The site on this target, an RlpA-like double-psi beta-barrel domain protein from Mycena albidolilacea, poses a mixed chemical problem. Nonpolar side chains and exposed backbone lie among charged groups, so a binder must cover the greasy surface while supplying partners for any polar atoms it buries. All structures and effects described here are computed, and none has been confirmed by experiment.

Target sequence: MVQTILAASFYDPNGGTGACGSVLQNSDFIVALGEDTWANGAHCGATVPVTYNGHSISVTVADRCPGCNSLHGAHSIDLSRGAISALDSNYENDGIITVQWTLP

Starting antibody Fv: VH: EVQLVESGAEVKKPGSSVKVSCKASGGTFKKYAITWVRQAPGQGLEWVGGFNRIYGTANYAQKFQGRVTITADESTSTAYMELTSLTSEDTAVYYCARLEPHPLNGFDPWGQGTLVTVSS VL: DIQLTQSPSSLSASVGDRVTITCQASQDISTLLNWYQQKPGKAPNLLIYDASNLHTGVPSRFRGSGSGTDFTFTISSLQPEDIATYYCQQLRSIPFTFGQGTRLEIK

In silico complex, binder last:
């Protein structure tokens, strides 16, 4: 099991349909994968632990982040507002946090 | 709703410098990048560079390396682009734009543009 | 650097015509290609992102398609307000490059 340190940003799905086909809400615990980990949706529905400063949550792969890698670096992810707020109570001020997670 | 307002037009002499500002309102300023694109009269769009908040550094197109500095001030939600050693070939409209990687991976919105005229 | 080549460089068409513009990338950019409209004297506006997704508020007559290196932008029925220059842009990697532009005029 290999943990990777990576950038995590956040977004609001706002009831849109994610790249895995499900309607997503801001409060859901989901993650959007960057291009280097997306693997044509092979990881859709996988549950993955994400850790920030010793705090861990589980998120479901539900979406694709097309710009994450070019802007935020290798393996970068985009967490739903619900997910990132559970990891970091200061998430709006931080904007982007460095997390540990196990790549699918 | 994010809005970007740029500083006013500048007339500059060759060899001088210009610093264009781009003030953002709305959204979480740390969450998105401000990127810069220029357009010479009658010409196409040319990416100048952008500031990367994760690494605290800017990336520049090779053409501008050594002459451009892109910075941001989080306390005022303002990005800056400074271009030095100006020549007449730098006469252009300079746009700032917001870039978020998701869900919309594109330059939106854009500032209104800042005309920089370099003439003797 | 990834180069984008648009075709044609300019065109004239009549109201109601179908207009097609192509963009070819010098290497595989997946679907990381956007289309912008720029009207004279104005900043560009994002029309299409990720090759085929219409930005909010963009009329449905605008469409994009393609992946890899070959991309197409289509206006199904040209309107007078569509007079503009159109640009493709790749966001696969820095530097984020633009096509040279396609100037569209109404006959």
């Amino acid at each position: 099991m290999v943990q990777t340190i990576l950038a995590a940003s956040f977004y609001d799905p706002n009831g849109g349909t994610g790249a895995c086909g499900s309607v997503l809400q801001n409060s859901d615990f989901i993650v959007a994968l960057g291009e280097d980990t997306w693997a044509n949706g092979a990881h859709c529905g996988a549950t993955v632990p994400v850790t920030y400063n010793g705090h861990s949550i589980s998120v479901t792969v539900a979406d694709r982040c097309p710009g994450c890698n070019s802007l935020h670096g290798a393996h970068s992810i985009d967490l739903s507002r619900g997910a990132i707020s559970a990891l970091d109570s200061n998430y709006e001020n931080d904007g982007i946090i460095t997390v540990q997670w196990t790549l699918p | 709703e994010v809005q970007l307002v740029e500083s006013g037009a500048e007339v500059k002499k060759p060899g001088s410098s210009v610093k264009v500002s781009c003030k953002a309102s709305g959204g979480t300023f740390k969450k998105y990048a401000i990127t810069w694109v220029r357009q010479a009269p009658g010409q196409g769009l040319e990416w100048v560079g952008g500031f990367n908040r994760i690494y605290g550094t800017a990336n520049y197109a090779q053409k501008f390396q050594g002459r451009v500095t892109i910075t941001a001030d989080e306390s005022t939600s303002t990005a800056y682009m400074e271009l030095t050693s100006l020549t007449s070939e730098d006469t252009a409209v300079y746009y700032c734009a917001r870039l978020e990687p998701h869900p919309l991976n594109g330059f939106d919105p854009w500032g209104q543009g800042t005309l920089v005229t370099v003439s003797s | 650097d990834i180069q984008l080549t648009q075709s044609p460089s300019s065109l004239s068409a009549s109201v109601g015509d179908r207009v097609t513009i192509t963009c070819q990338a010098s290497q595989d950019i997946s679907t990381l290609l956007n289309w912008y409209q720029q009207k004279p004297g104005k900043a560009p506006n994002l029309l299409i992102y990720d090759a085929s997704n219409l930005h909010t508020g963009v009329p449905s007559r605008f469409r994009g398609s393609g992946s890899g290196t070959d991309f197409t932008f289509t206006i199904s029925s040209l309107q007078p307000e569509d007079i503009a220059t159109y640009y493709c842009q790749q966001l696969r990697s820095i530097p984020f490059t633009f096509g040279q532009g396609t100037r569209l005029e109404i006959k």

Numbering is sequential along each chain, and antibody residues are labelled heavy or light. At the start, heavy CDR-H3 lies against target Arg64 to Cys68 and Leu71, while light Asp50 forms a salt bridge with target Arg64.

## Candidate 1

The predicted effect of heavy Lys31Ala/Ile54Tyr with light Leu91Lys is to reduce binding sharply from the start. No reliable pose emerges. Heavy Lys31 originally hydrogen-bonds to the backbone of target Phe10, which an alanine side chain cannot do, and heavy Ile54 rests on target His72 and Ile96. Light Lys91 adds charge near target Ser70. Any of these could be responsible.

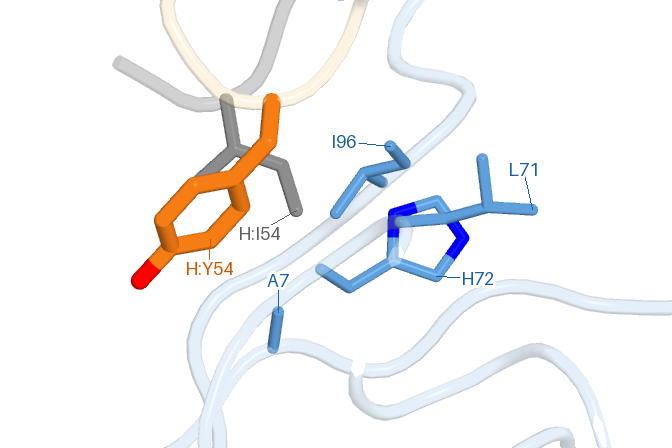
Heavy Ile54Tyr near target Ala7, His72 and Ile96, with the old side chain gray, the new one orange and target residues blue. In every panel, a dashed line is a polar contact in that particular model; only those that persist from model to model count as bonds in the text.

## Candidate 2

The model says heavy Pro101Asn with light Ser30Ala/Leu91Ile greatly weakens the interface. Again the pose is uncertain. Both light positions only graze the target, whereas heavy Pro101 in CDR-H3 contacts target Cys65, Gly67, Cys68, Leu71 and His72. Losing its rigid, nonpolar ring is the likeliest cause, though not an isolated one.

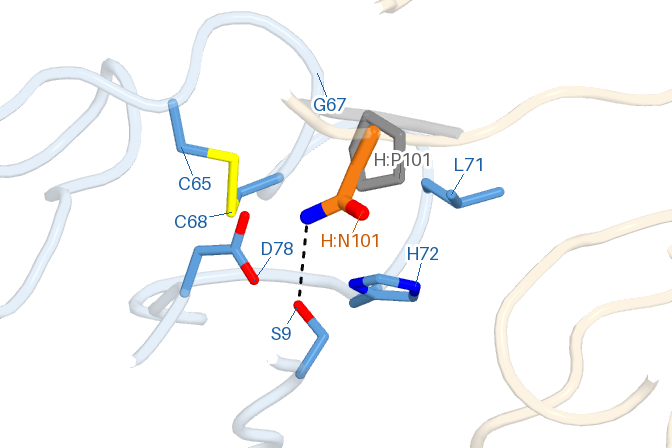
Heavy Pro101Asn among target Cys65, Gly67, Cys68, Leu71 and His72.

## Candidate 3

With light Ile94Phe, the antibody is predicted to bind more avidly, and this becomes the running best. Either side chain at this CDR-L3 position only brushes target Ser70. Elsewhere, heavy Lys31 gains target Gly95 and heavy Ile54 gains target Ala7, while heavy Asn52 loses its hydrogen bond to the target Leu71 backbone. The benefit may be indirect, since local contacts do not explain it.

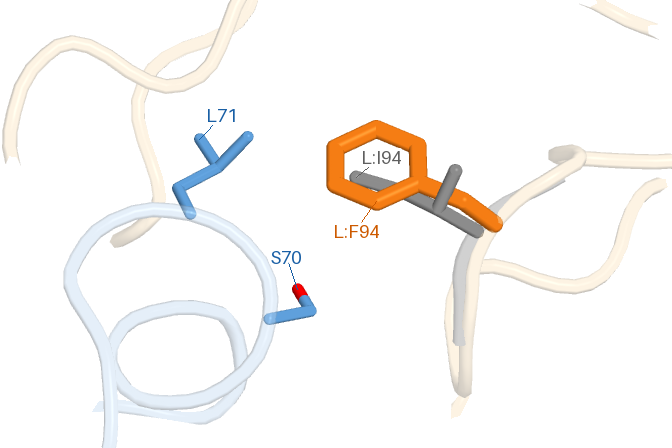
Light Ile94Phe beside target Ser70 and Leu71.

## Candidate 4

Per the model, heavy Asn52Thr/Asn105Phe greatly enhances recognition, and both mutations are carried forward. Heavy Thr52 remains marginal to the interface, like the asparagine it replaces. In CDR-H3, heavy Asn105 rests only on target Pro66, but phenylalanine spans Pro66, Gly67 and Leu71. A broad ring suits this nonpolar patch and probably supplies much of the gain, although the mutations are not separated.

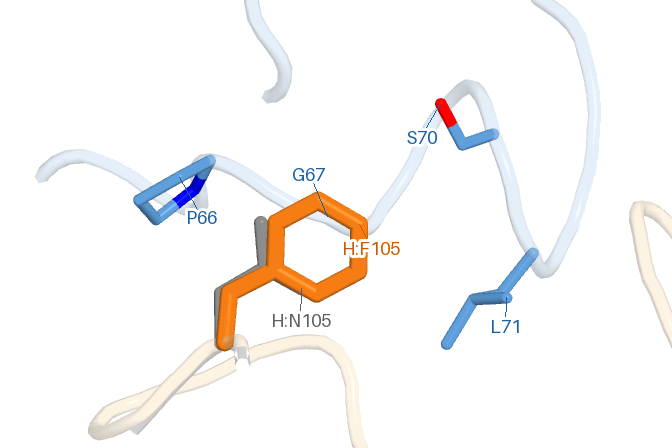
Heavy Asn105Phe with target Pro66, Gly67 and Leu71.

## Candidate 5

As a variant of the running best, heavy Lys30Tyr/Phe105Ile is a much weaker predicted binder. In CDR-H1, heavy Tyr30 trades a hydrogen bond to the target Asn93 backbone for packing on target Phe10 and Gly95. Heavy Ile105 keeps none of the ring's contacts. Neighbouring heavy Leu104 takes up target Pro66 and Gly67, but heavy Pro101 and His102 lose packing, suggesting a disturbed loop.

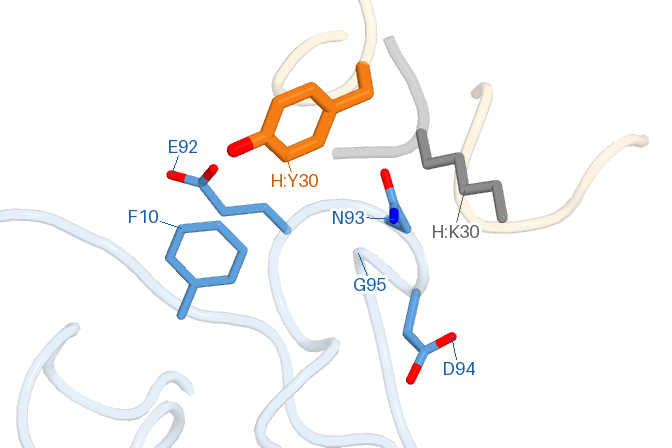
Heavy Lys30Tyr near target Phe10, Asn93 and Gly95.

## Candidate 6

What heavy Arg53Gln/Pro101Leu does to predicted binding is to reduce it severely. The pose shifts, and heavy Leu101 retains only target Leu71, losing the backbone hydrogen bond to Gly67. Heavy Gln53 in CDR-H2 loses the backbone bond that arginine makes with target Leu71. Heavy Lys30 and Lys31 also lose contacts, so the disruption extends beyond the mutated sites.

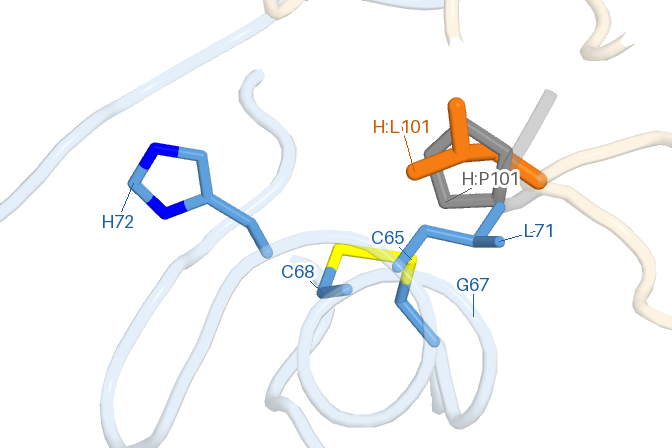
Heavy Pro101Leu with target Cys65, Gly67, Leu71 and His72.

## Candidate 7

The model has heavy Pro103Leu with light Leu91Ala weakening the interface considerably. No dependable pose is found. Heavy Pro103 ordinarily sits against target Tyr11 and may stiffen CDR-H3, while light Leu91 hardly reaches target Ser70. All three candidates that alter light Leu91 lack a reliable pose, so a supporting role is possible, but each also carries other mutations.

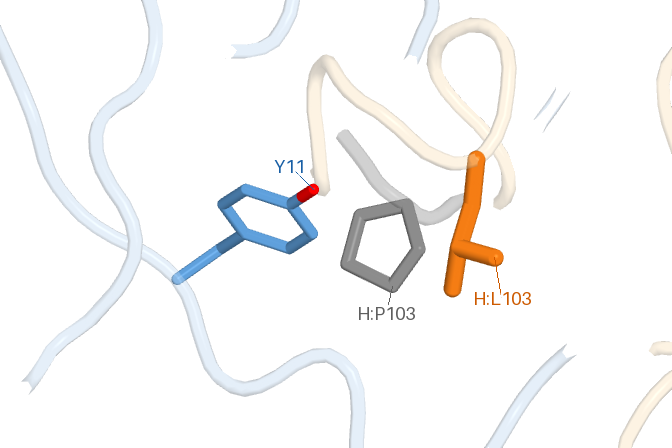
Heavy Pro103Leu beside target Tyr11.

## Candidate 8

With heavy Pro101Leu alone, the antibody is expected to bind far less avidly. Leucine reproduces proline's contacts, including the backbone bond to target Gly67, yet adjacent heavy His102 loses its hydrogen bond to the target Arg64 backbone. Nonpolar contact is apparently insufficient here. Proline's compact, constrained ring may set the loop geometry that positions its neighbour.

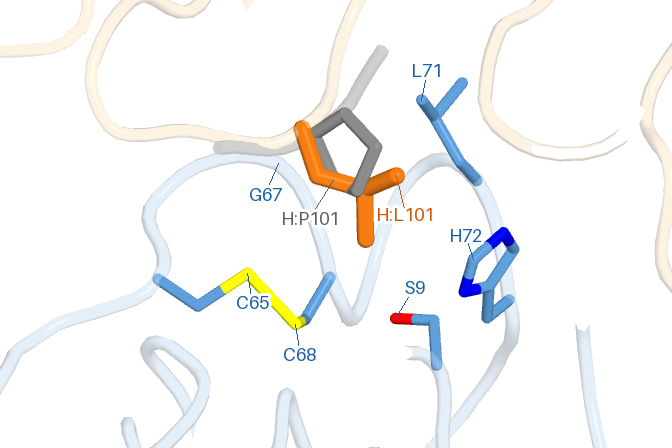
Heavy Pro101Leu among target Cys65, Gly67, Cys68, Leu71 and His72.

## Candidate 9

Per the model, heavy Phe105Met impairs recognition. Methionine keeps target Gly67 but gives up Pro66 and Leu71. This single mutation shows that the position matters, and suggests that a slender, flexible side chain cannot cover the patch as a flat ring does.

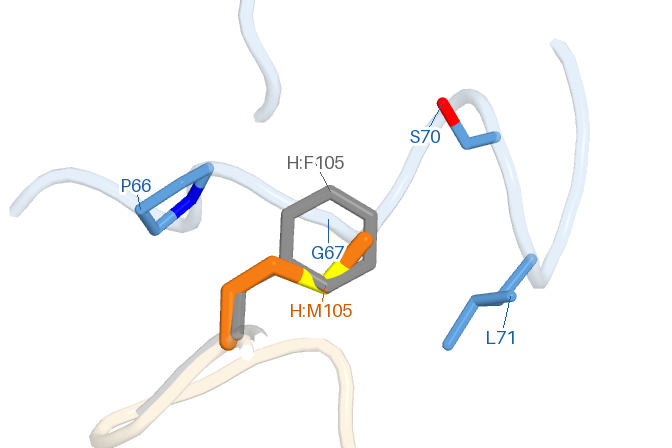
Heavy Phe105Met with target Pro66, Gly67 and Leu71.

## Candidate 10

Compared with the running best, heavy Ile54Tyr/Glu100Trp/His102Tyr is predicted to be a far weaker binder. Heavy Tyr54 adds target Ala7, and heavy Trp100 merely skims target Leu71. Heavy His102 hydrogen-bonds to target Asp63, Asp78 and the Arg64 backbone, but tyrosine keeps only the Asp63 bond. A single hydroxyl on a longer side chain probably cannot replace the two imidazole nitrogens in this polar pocket.

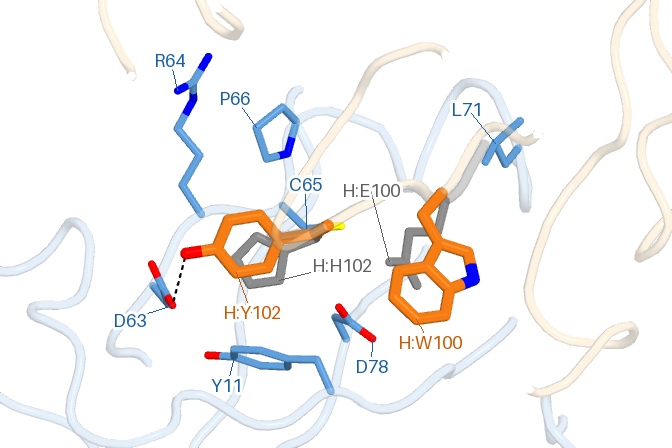
Heavy His102Tyr and Glu100Trp with target Tyr11, Asp63, Arg64, Leu71 and Asp78.

## Candidate 11

What heavy Tyr55Trp does to predicted binding is essentially nothing, and it is not retained. Tyrosine at this CDR-H2 position makes no stable contact, and tryptophan only skirts target Leu71, His72 and Gly73. The larger ring seems to bury too little surface to matter.

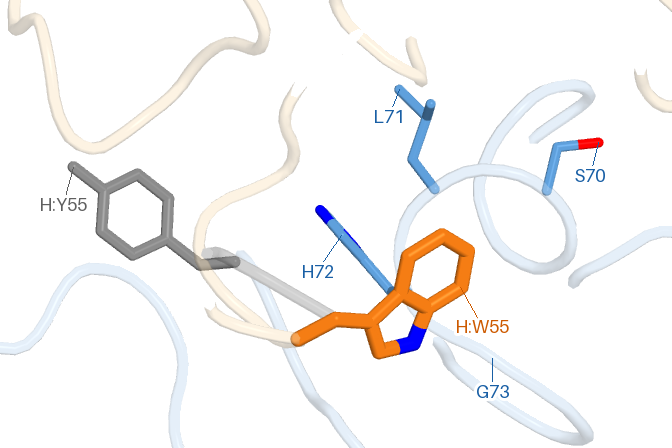
Heavy Tyr55Trp near target Leu71, His72 and Gly73, with the old binder laid onto the new pose.

## Candidate 12

The model says heavy Ile54Tyr with light Asp50Tyr weakens the interface. Heavy Tyr54 keeps target His72 and again reaches Ala7. In CDR-L2, light Tyr50 exchanges the salt bridge with target Arg64 for packing on target Pro66, which heavy His102 no longer contacts. Removing the arginine's countercharge is a plausible cause, though heavy Tyr54 may contribute.

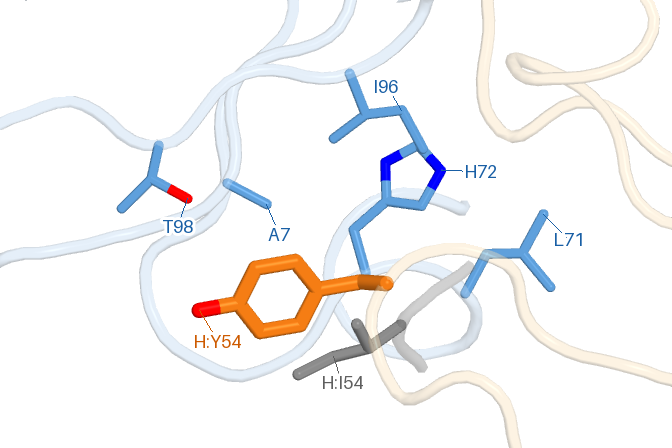
Heavy Ile54Tyr near target Ala7, His72 and Ile96.

## Candidate 13

With heavy Phe105Gly and light Ser52Asp, the antibody is predicted to bind much less avidly. Light position 52 stays clear of the target, while heavy Gly105 abandons target Pro66, Gly67 and Leu71. New backbone hydrogen bonds from light Leu91 and Arg92 to target Ser70 do not compensate. The missing ring is the probable cause.

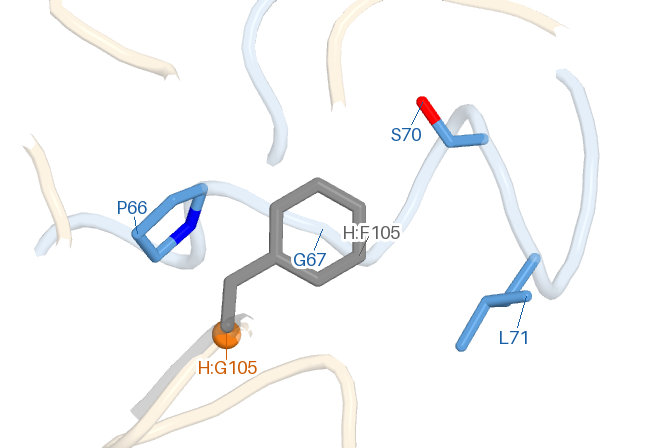
Heavy Phe105Gly with target Pro66, Gly67 and Leu71.

## Candidate 14

Per the model, heavy Thr28Val/Phe51Tyr/Phe105Val severely impairs recognition. The first two mutations remove only glancing contacts, with target Glu92 and Leu71 respectively. Heavy Val105 loses the whole nonpolar patch, and heavy Leu104 moves onto target Pro66 as heavy Pro101 and His102 shed contacts. The resemblance to isoleucine at this position suggests that beta-branched side chains lack the necessary reach.

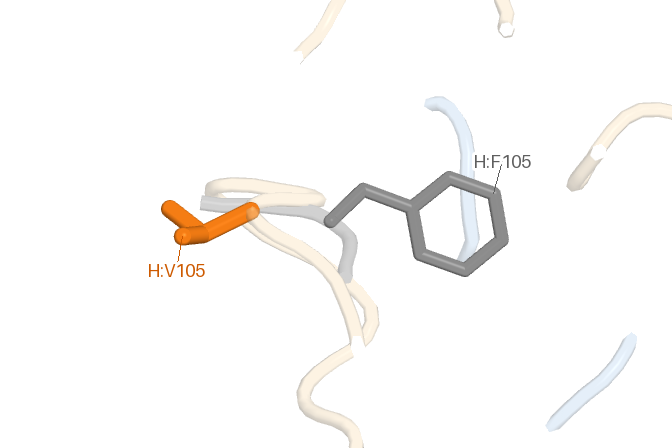
Heavy Phe105Val, with the old binder laid onto the new pose and no target residue close enough to draw.

## Candidate 15

As a variant of the running best, heavy Arg53Gln/Tyr55Arg with light Thr31Ser is a stronger predicted binder, and all three mutations are kept. Heavy Arg55 lies against target His72, where tyrosine has no lasting contact. Light Ser31 in CDR-L1 turns a faint contact with target Arg64 into a hydrogen bond, and light Leu32 gains target Glu35. Heavy Gln53 again loses the backbone bond to target Leu71, which therefore appears dispensable. Credit cannot be assigned to any one mutation.

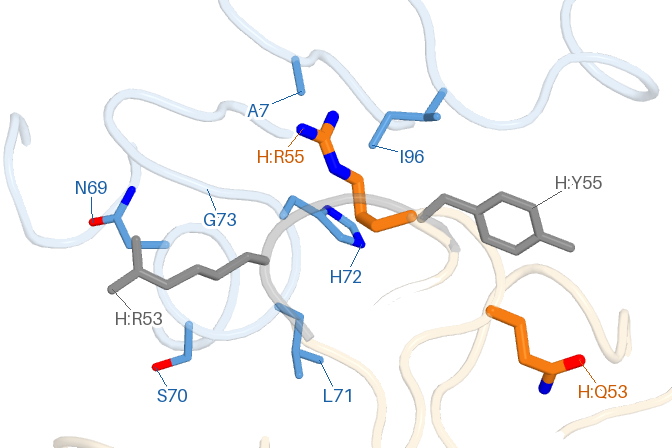
Heavy Tyr55Arg and Arg53Gln near target Ser70, Leu71 and His72.

## Candidate 16

The modelled effect of heavy Ile54Phe/Phe105Ile with light Arg92Tyr is a large reduction in binding. Heavy Phe54 swaps target Gly95 for Ala7, and light Tyr92 gains a backbone hydrogen bond to target Ser70. Heavy Ile105 once more leaves the target, with heavy Leu104 filling in, and heavy His102 loses its bond to target Asp63. This recurring pattern points to heavy position 105.

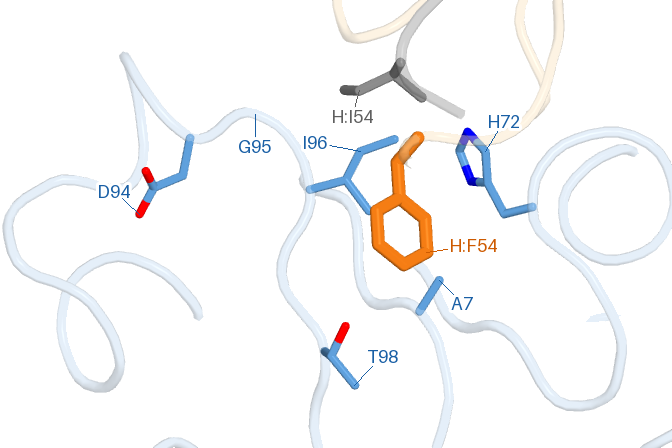
Heavy Ile54Phe near target Ala7, Gly95 and Ile96.

## Candidate 17

The model says heavy His102Tyr with light Ser31Tyr/Phe96Leu greatly weakens the interface. Heavy Tyr102 again lacks the hydrogen bonds to target Asp78 and the Arg64 backbone. Light Tyr31 still bonds to target Arg64, but the light Asp50 salt bridge disappears, perhaps through crowding. Light Leu96 loses only a faint contact with target Ser70. Two polar networks suffer together, so their costs cannot be separated.

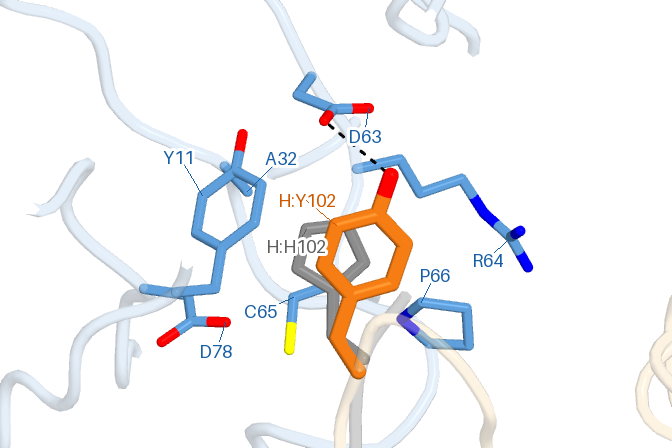
Heavy His102Tyr with target Tyr11, Asp63, Arg64 and Asp78.

## What the predictions favor

The best design overall is candidate 15, which carries heavy Asn52Thr/Arg53Gln/Tyr55Arg/Asn105Phe and light Thr31Ser/Ile94Phe. Its interface is modelled with confidence, and its predicted binding far exceeds that of the start.

Final sequence: VH: EVQLVESGAEVKKPGSSVKVSCKASGGTFKKYAITWVRQAPGQGLEWVGGFTQIRGTANYAQKFQGRVTITADESTSTAYMELTSLTSEDTAVYYCARLEPHPLFGFDPWGQGTLVTVSS VL: DIQLTQSPSSLSASVGDRVTITCQASQDISSLLNWYQQKPGKAPNLLIYDASNLHTGVPSRFRGSGSGTDFTFTISSLQPEDIATYYCQQLRSFPFTFGQGTRLEIK

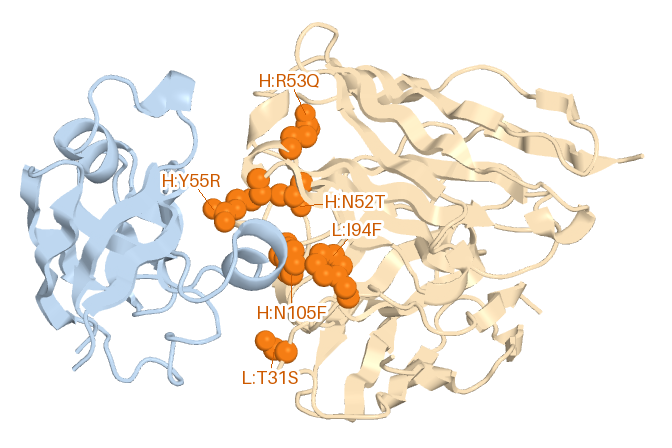
The final complex, with the target pale blue, the antibody pale orange and side chains that differ from the start as orange spheres.

The predictions favor an interface centred on CDR-H3. Single mutations support proline at heavy 101, against target Gly67, Leu71 and His72, and phenylalanine at heavy 105, across target Pro66, Gly67 and Leu71. Combined mutations suggest that heavy 102 needs histidine's compact hydrogen-bonding ring for target Asp63, Asp78 and the Arg64 backbone. The target Arg64 side chain appears best served by an acid at light 50 and a small hydroxyl at light 31.

At the edges, the favored design places heavy Lys31 on target Phe10, heavy Ile54 on target Gly95 and Ile96, and heavy Arg55 on target His72, with light Phe94 helping for reasons that remain unclear. The predictions disfavor replacing heavy Pro101, putting a nonaromatic residue at heavy 105, and trading the polar partners of target Arg64 and Asp78 for aromatic bulk. Changes to heavy Pro103 or light Leu91, and aromatics at heavy 54, also warrant caution, although they appear only alongside other mutations.